# Designing a minibinder for the UPF0102 protein GA0061077_0641 from Bifidobacterium

Target sequence: MDNNIASVQQLTKHYNTKASVEPSEDTEENSLAQLEQKLTAPALSNKQLGAVGEQYAAAWLGKLGWQVLARNWKTRFGELDIIMITDEHIVVFVEVKTRRARRFGTPQEAITSHKQAHLRHAATLWLAGPGKSVYRTGIRFDAMSIHLEGNTPKVQHIPGAF

Starting binder: GYSLTVESIDVNQAYAFPVDEGEDTATRELLAVLNVRDRETGEVEEVAVLVRLHYERDPDTGRFRLVDVELLLGASNVPEEDIVGFLFNELQ

The two are predicted to dock like this:
């Protein structure tokens, strides 16, 4: 095994949690139901679908106890869809793809290598700017796919996707 | 004065990504948070940086070896050579 490459890989934090924290079943469940209805509305443009999908993703992750730190944060490299923090104080940069129909493959496969590089550059700027004062114990990049099966949104969430 | 020292990498705030891998070369990007100490005040601050790591296969051992660290995004208060030099030595 290559020692130098393996050493750098040891610095990579892939937070595949050993135990899942169940989402809260409070008022956020009602918010998810409203967002589900919006996602299935027949007249959404692709831009509107994407925007509602990001809101749904944030609400869905919120049931895990995660809190939103920022949405749609723009840089010269592009936009970070959602920035969240877990109850373990891990800052998570979440890229969301929302589609009207199922796409074969994983959410990670929907994010090009060029886009992934831009997201890492944007995250670096956030950590050096607004995120500088945010207490945290780690960082992570997640991918999330939302697609409709009939009138039901289905989520694929890949922790540490890139 | 020039008193800032890159002291350590925060292993919990580091993420390395494969970028390219050939038969004899490899490239990764590393997003890292470094602890930087001001030697005059003793204050430590976190600095986020982004670097590209360049590897070449050593023809004698057949293993990849880090040969260059390229700064992509740094911090205005820390010289590039301090960041690159620290990471080159640390990641050997």
């Amino acid at each position: 095994m290559d020692n130098n490459i393996a050493s750098v890989q040891q610095l990579t934090k892939h937070y595949n949690t050993k135990a899942s924290v169940e989402p809260s079943e409070d008022t956020e469940e009602n918010s998810l139901a409203q967002l589900e209805q919006k996602l299935t509305a027949p007249a959404l443009s692709n831009k509107q679908l994407g925007a509602v999908g990001e809101q749904y993703a944030a609400a869905w992750l919120g049931k895990l106890g995660w809190q939103v730190l920022a949405r749609n944060w723009k840089t010269r490299f592009g936009e970070l869809d959602i920035i969240m923090i877990t109850d373990e104080h891990i800052v998570v940069f979440v890229e969301v793809k929302t589609r009207r129909a199922r796409r074969f493959g994983t959410p990670q496969e929907a994010i090009t290598s060029h886009k992934q590089a831009h997201l890492r550059h944007a995250a670096t700027l956030w950590l050096a700017g607004p995120g500088k004062s945010v207490y945290r114990t780690g960082i992570r990049f997640d991918a999330m796919s939302i697609h409709l099966e009939g009138n039901t949104p289905k989520v694929q969430h890949i922790p540490g996707a890139f | 004065g020039y008193s800032l020292t890159v002291e350590s990498i925060d292993v919990n705030q580091a993420y390395a990504f494969p970028v390219d891998e050939g038969e004899d070369t490899a490239t990764r990007e590393l997003l890292a948070v470094l602890n930087v100490r001001d030697r005059e005040t003793g204050e430590v601050e976190e600095v986020a940086v982004l670097v590209r790591l360049h590897y070449e296969r050593d023809p004698d051992t057949g293993r990849f070896r880090l040969v260059d660290v390229e700064l992509l995004l740094g911090a205005s208060n820390v010289p590039e050579e301090d960041i690159v030099g620290f990471l080159f030595n640390e990641l050997q």

Nothing here is measured in a lab: every structure and every outcome is a computed prediction.

## Trial 1

Binder Arg65, in strand 4, makes no steady contact with the target. Does p.Arg65Tyr improve or worsen predicted binding?

Result: It improves it, and the variant becomes the running best. Tyr65 only grazes target Asn4, too little to explain the gain.

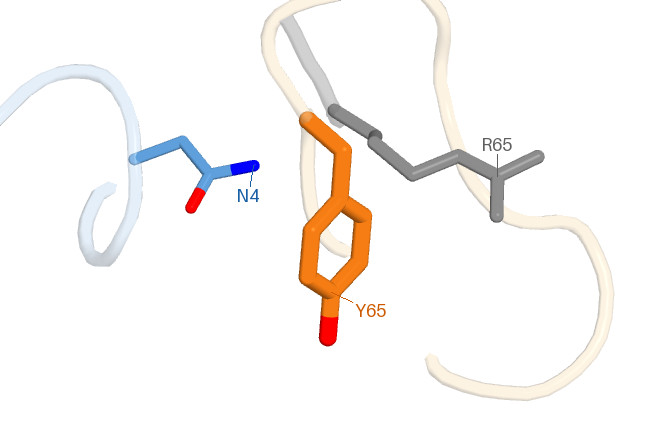
p.Arg65Tyr near target Asn4, with the old side chain gray, the new one orange and target residues blue. Only one of the repeated predictions is pictured each time, with dashes for its possible hydrogen bonds; some don't hold up in repeat predictions, and the text doesn't count them.

## Trial 2

Binder Phe17, in strand 1, rests against target Arg120, Phe141 and Phe162. Is the p.Phe17Tyr variant expected to bind better or worse than the running best?

Result: Far worse, so Phe17 stays. No reliable complex emerges. The added hydroxyl may be crowded, or buried without a partner, among the target's aromatic rings.

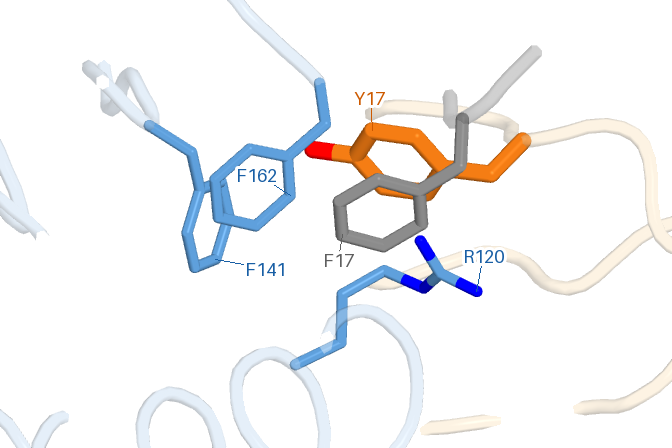
p.Phe17Tyr with target Arg120, Phe141 and Phe162.

## Trial 3

Binder Arg28, in strand 2, lies against target Ile5 and hydrogen-bonds to its backbone, while Arg63, in strand 4, brushes target Asn3. Does p.Arg28Met + p.Arg63Met make the binder stick better in the model?

Result: No, predicted binding falls sharply, and both arginines remain. The placement becomes uncertain. Methionine cannot replace Arg28's side-chain hydrogen bonding, but either change could be responsible.

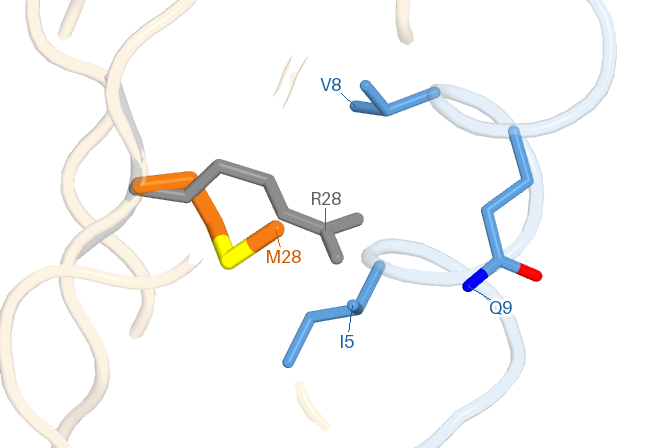
p.Arg28Met overlaid on the earlier pose, with target Ile5, Val8 and Gln9.

## Trial 4

Binder Gln13, in strand 1, hydrogen-bonds to the side chain and backbone of target Arg136. Leu91, in the binder's helix, touches target Val8 and Leu11. Does p.Gln13Asn + p.Leu91Met help or hurt predicted binding?

Result: It hurts greatly, and neither change is kept. The model finds no dependable arrangement. Asparagine may be too short to reach Arg136, though its effect cannot be separated from the methionine's.

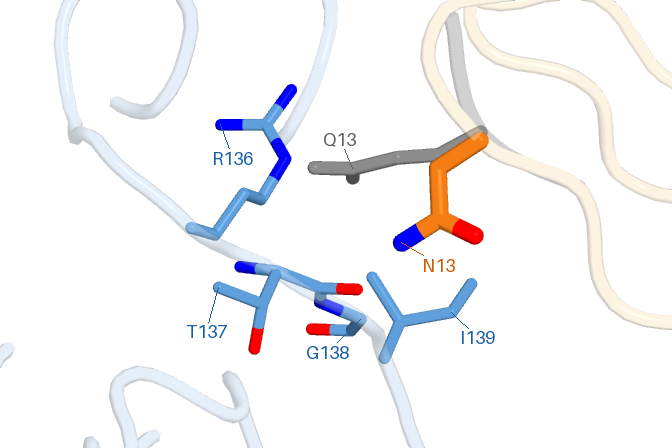
p.Gln13Asn with target Arg136, Thr137, Gly138 and Ile139.

## Trial 5

Binder Leu50, in strand 3, sits against Arg120 and His121 of a target helix. Should p.Leu50Val bind better or worse than the running best?

Result: Much worse, by prediction, so Leu50 stays. The binder has no clear placement. Valine is still hydrophobic but probably lacks the reach to meet the helix.

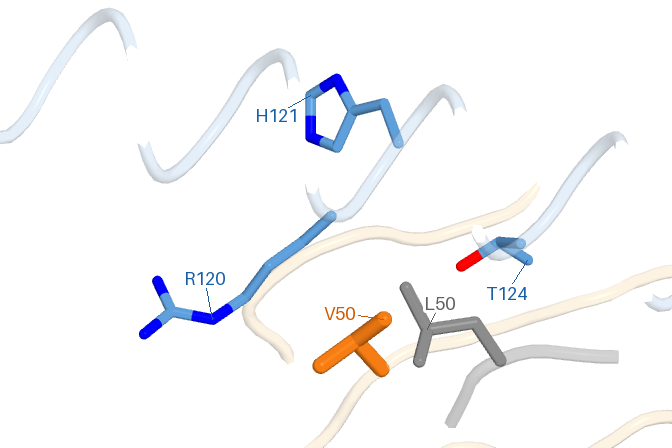
p.Leu50Val with target Arg120, His121 and Thr124.

## Trial 6

Binder Phe17 still nestles among target Arg120, Phe141 and Phe162. Does p.Phe17Val give a tighter predicted grip?

Result: No, a far weaker one, and the change is dropped. The complex is poorly defined, perhaps because valine leaves a gap. Taken with the tyrosine variant, this suggests a site needing a large, wholly nonpolar side chain.

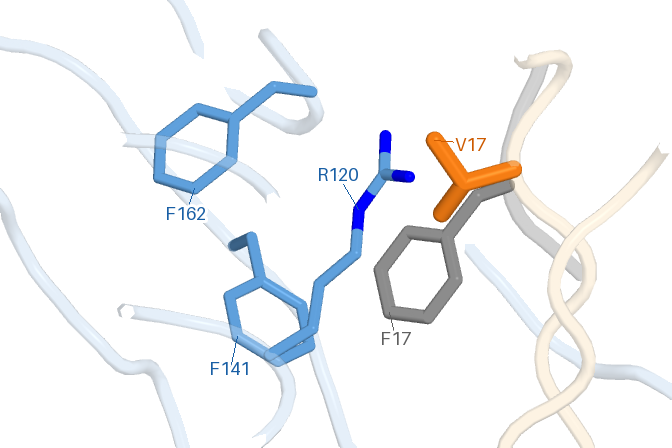
p.Phe17Val overlaid on the earlier pose, with target Arg120, Phe141 and Phe162.

## Trial 7

Binder Glu29, in strand 2, forms a salt bridge with target Arg120. Does p.Glu29Gln strengthen or weaken modelled binding?

Result: It weakens it severely, so Glu29 remains. No trustworthy pose appears. Glutamine has nearly the same shape but no charge, which suggests that the charge pairing matters.

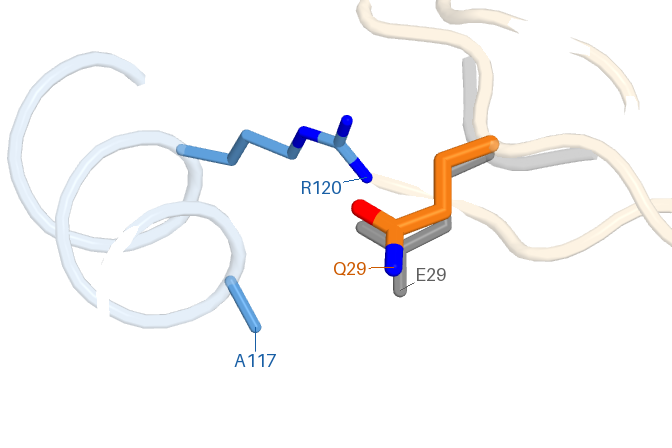
p.Glu29Gln overlaid on the earlier pose, with target Ala117 and Arg120.

## Trial 8

Binder Leu73, in strand 4, lies along target His121, Thr124 and Leu125. Is p.Leu73Val predicted to bind better or worse than the running best?

Result: Far worse, and it is set aside. The docking becomes unreliable. Valine, shorter and branched next to the backbone, may not extend to the target helix.

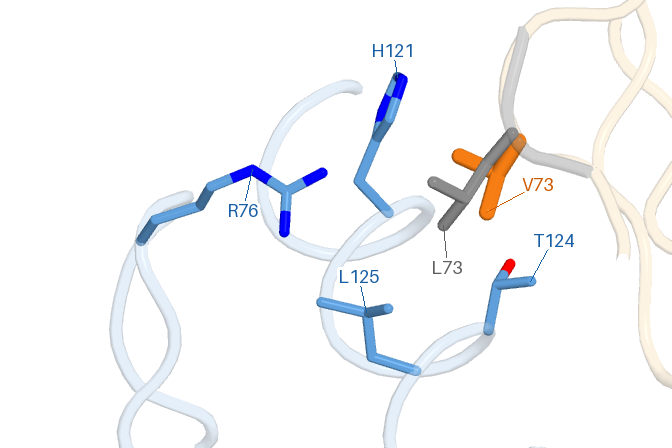
p.Leu73Val overlaid on the earlier pose, with target Arg76, His121, Thr124 and Leu125.

## Trial 9

Binder Gln13 rests on target Arg136 and hydrogen-bonds to it. Does p.Gln13Trp, made alone, help the modelled binder hold on?

Result: No, predicted binding drops steeply, so Gln13 stays. No convincing complex forms. The bulky indole probably cannot reproduce glutamine's hydrogen bonds, which may need an amide at the right distance.

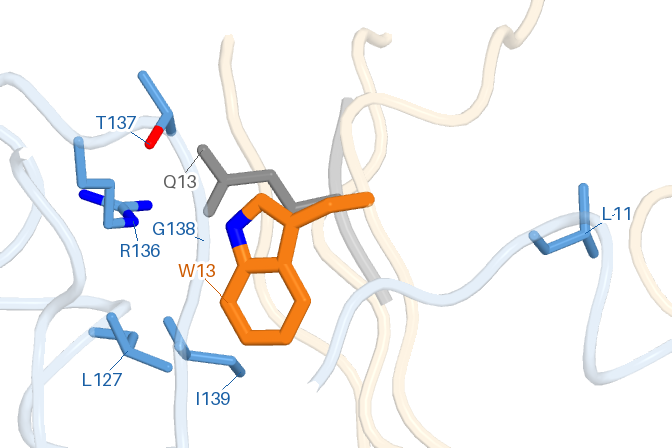
p.Gln13Trp overlaid on the earlier pose, with target Leu11, Leu127 and Arg136 to Ile139.

## Trial 10

Binder Leu72, in strand 4, makes only glancing contact with target His121. Does p.Leu72Met improve or worsen predicted binding?

Result: It worsens it greatly and is not kept. The binder's position becomes uncertain, and so faint a contact does not explain why.

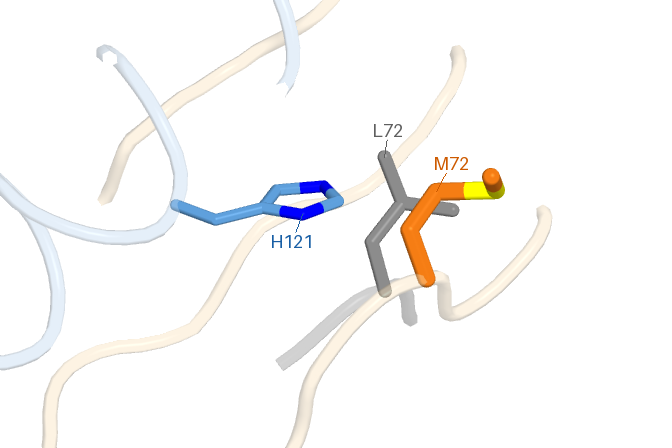
p.Leu72Met beside target His121.

## Trial 11

Binder Leu72 again just skims target His121. Is the polar p.Leu72Asn variant expected to bind better or worse than the running best?

Result: Much worse, so Leu72 remains. The pose is again unresolved. Since hydrophobic and polar replacements both fare poorly, leucine's shape may support the binder's own fold.

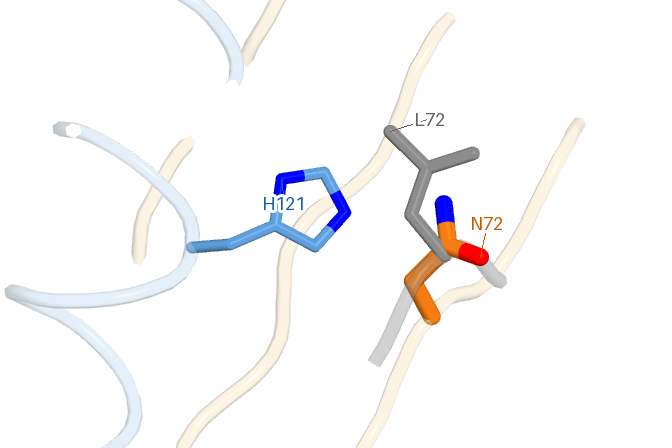
p.Leu72Asn overlaid on the earlier pose, beside target His121.

## Trial 12

Glu90, in the binder's helix, leans on target Leu11. Does p.Glu90Ile make the binder stick better in the model?

Result: No, predicted binding is far worse, and Glu90 stays. No reliable pose is found. Isoleucine should suit a leucine neighbor, so the contact offers no explanation; its branching may unsettle the binder's helix.

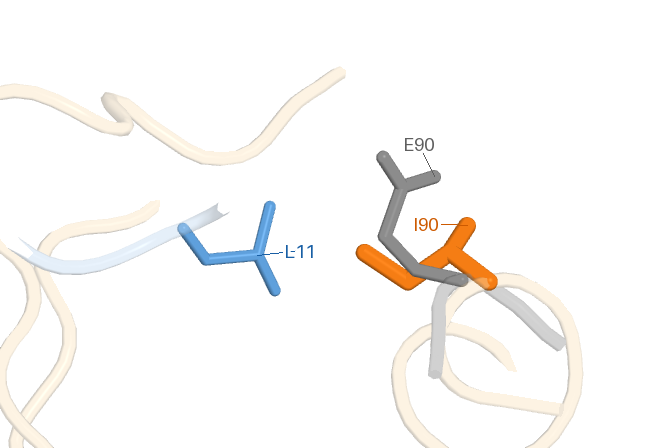
p.Glu90Ile overlaid on the earlier pose, beside target Leu11.

## Trial 13

Binder Ala14, in strand 1, lightly touches target Leu11 and Thr12. Does p.Ala14Asp raise or lower predicted affinity?

Result: It lowers it sharply and is discarded. The model cannot place the binder with confidence. Aspartate suits strands poorly, and its charge may be costly beside Leu11.

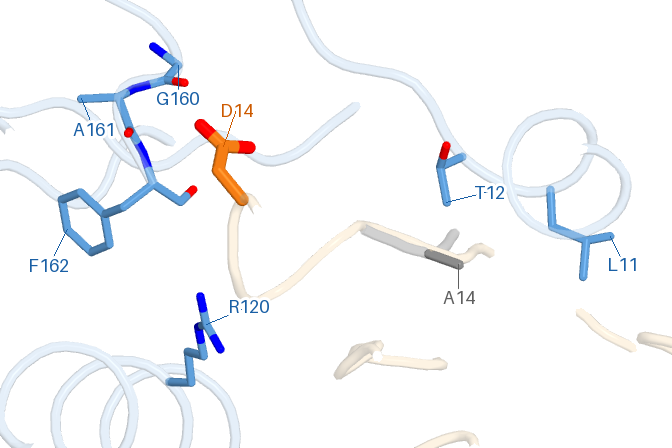
p.Ala14Asp overlaid on the earlier pose, with target Leu11, Thr12, Arg120 and Gly160 to Phe162.

## Trial 14

Binder Ala48, in strand 3, meets target Leu127 and Ala128. Should p.Ala48Val bind better or worse than the running best?

Result: Better, by prediction, and it becomes the running best. Val48 keeps both contacts and adds target Thr124, although the backbone of binder Glu46 loses a hydrogen bond to target Lys132. Valine suits strands and probably fills space that alanine leaves against the helix.

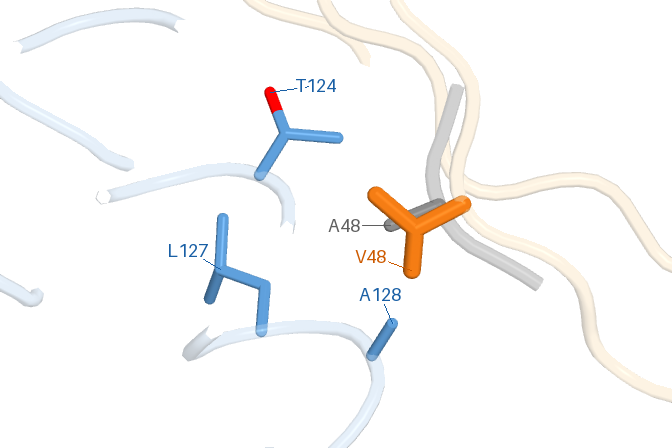
p.Ala48Val with target Thr124, Leu127 and Ala128.

## Trial 15

Binder Val33, in strand 2, grazes target Arg136, while Leu73 now contacts target Phe77, His121 and Thr124. Does p.Val33Ile + p.Leu73Glu give a tighter predicted grip?

Result: Yes, predicted binding improves, and both changes join the running best. Ile33 still only grazes Arg136. Glu73 forms a salt bridge with target Arg76 and lies against Thr124 and Leu125.

The pose also shifts. Binder Gln13 trades its hydrogen bond to the backbone of target Arg136 for one to that of Thr137. Binder Tyr15 leaves target Phe141 and hydrogen-bonds to the backbone of target Ile139. Binder Glu45 gains a salt bridge with target Lys132, and binder Val11 parts from target Leu11. The new charge pairs plausibly help, but neither change can be credited alone.

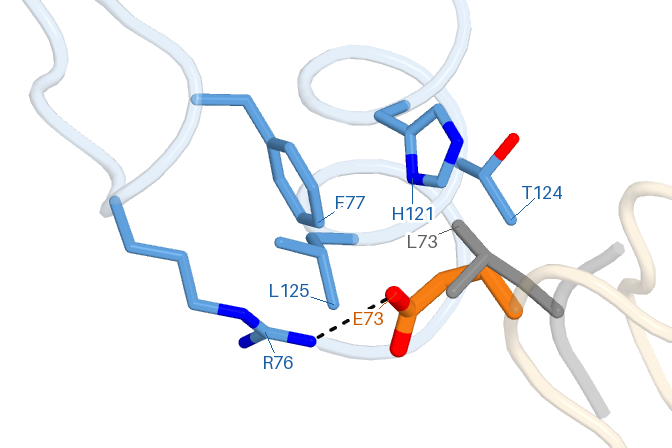
p.Leu73Glu with target Arg76, Phe77, His121, Thr124 and Leu125.

## Trial 16

Binder Glu73 pairs with target Arg76 and rests on Thr124 and Leu125. Does p.Glu73Phe improve or worsen modelled binding?

Result: It worsens it severely, so Glu73 stays. No dependable complex remains. Phenylalanine cannot form the salt bridge, but uncharged leucine is tolerated earlier, so the ring's bulk probably matters too.

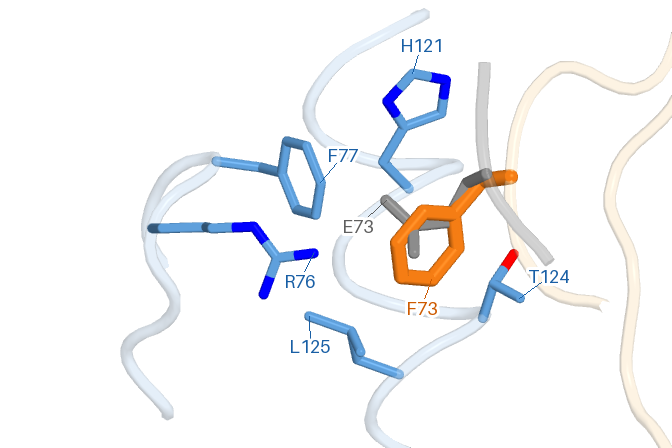
p.Glu73Phe with target Arg76, Phe77, His121, Thr124 and Leu125.

## Trial 17

Val84, in the binder's helix, has no lasting contact with the target. Is p.Val84Leu expected to bind better or worse than the running best?

Result: Neither; it is about the same, and Val84 is retained. Leu84 also stays clear of the target, which probably explains the neutral outcome.

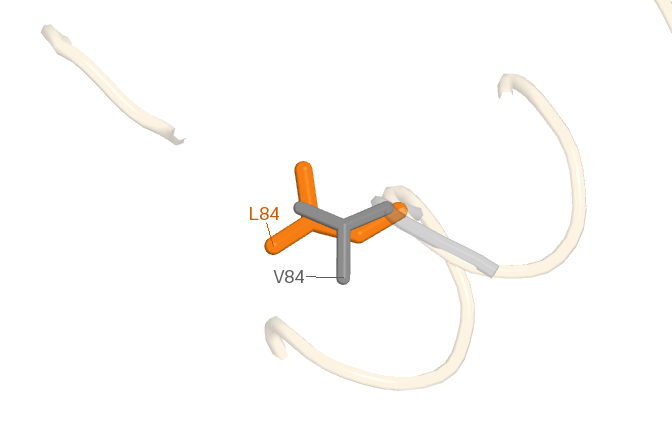
p.Val84Leu, with no target residue near enough to draw.

## Trial 18

Binder Leu50 now touches target Arg120, His121 and Thr124. Does p.Leu50Asp make the binder stick better in the model?

Result: No, predicted binding falls a long way, and Leu50 stays. The pose is no longer credible. Despite the nearby arginine, this spot seems to need leucine's nonpolar reach, which both aspartate and valine lack.

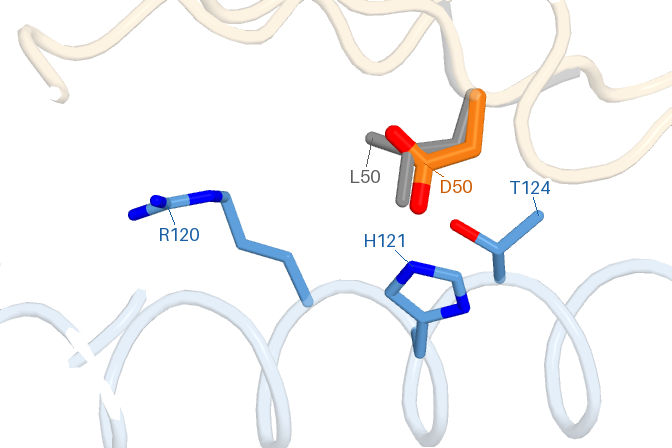
p.Leu50Asp overlaid on the earlier pose, with target Arg120, His121 and Thr124.

## What the target wants from a binder

The overall best design comes from trial 15 and carries p.Val33Ile + p.Ala48Val + p.Arg65Tyr + p.Leu73Glu. It is predicted to bind far better than the starting binder, with a confidently modelled interface.

Final binder: GYSLTVESIDVNQAYAFPVDEGEDTATRELLAILNVRDRETGEVEEVVVLVRLHYERDPDTGRFYLVDVELLEGASNVPEEDIVGFLFNELQ

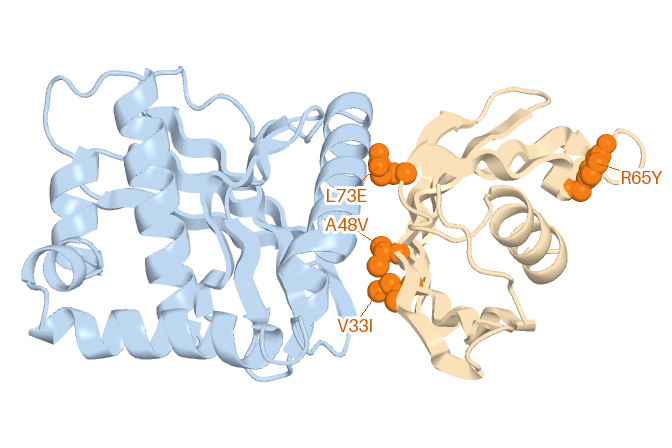
The whole final complex, with the target pale blue, the binder pale orange and side chains that differ from the start as orange spheres.

The predictions favor a closely fitted nonpolar center. Binder Phe17 supplies a plain aromatic ring for target Arg120, Phe141 and Phe162. Binder Val48 and Leu50 cover the target helix from Arg120 to Ala128, and binder Leu31, never varied, meets target Leu127 and Ile139.

Around that center, they favor acidic side chains facing the target's basic ones: binder Glu29 with target Arg120, Glu73 with Arg76, and the untested Glu45 and Glu46 with Lys132 and Arg136, respectively. Binder Gln13 and the untested Tyr15 add hydrogen bonds to the target backbone at Thr137 and Ile139.

In the binder, the predictions argue against shortening Leu50, neutralizing Glu29, adding a hydroxyl to Phe17 or shrinking it, and placing tryptophan at 13 or valine or phenylalanine at 73. They also favor leaving Ala14, Leu72 and Glu90 alone, since even these lightly engaged positions are sensitive to the changes tried.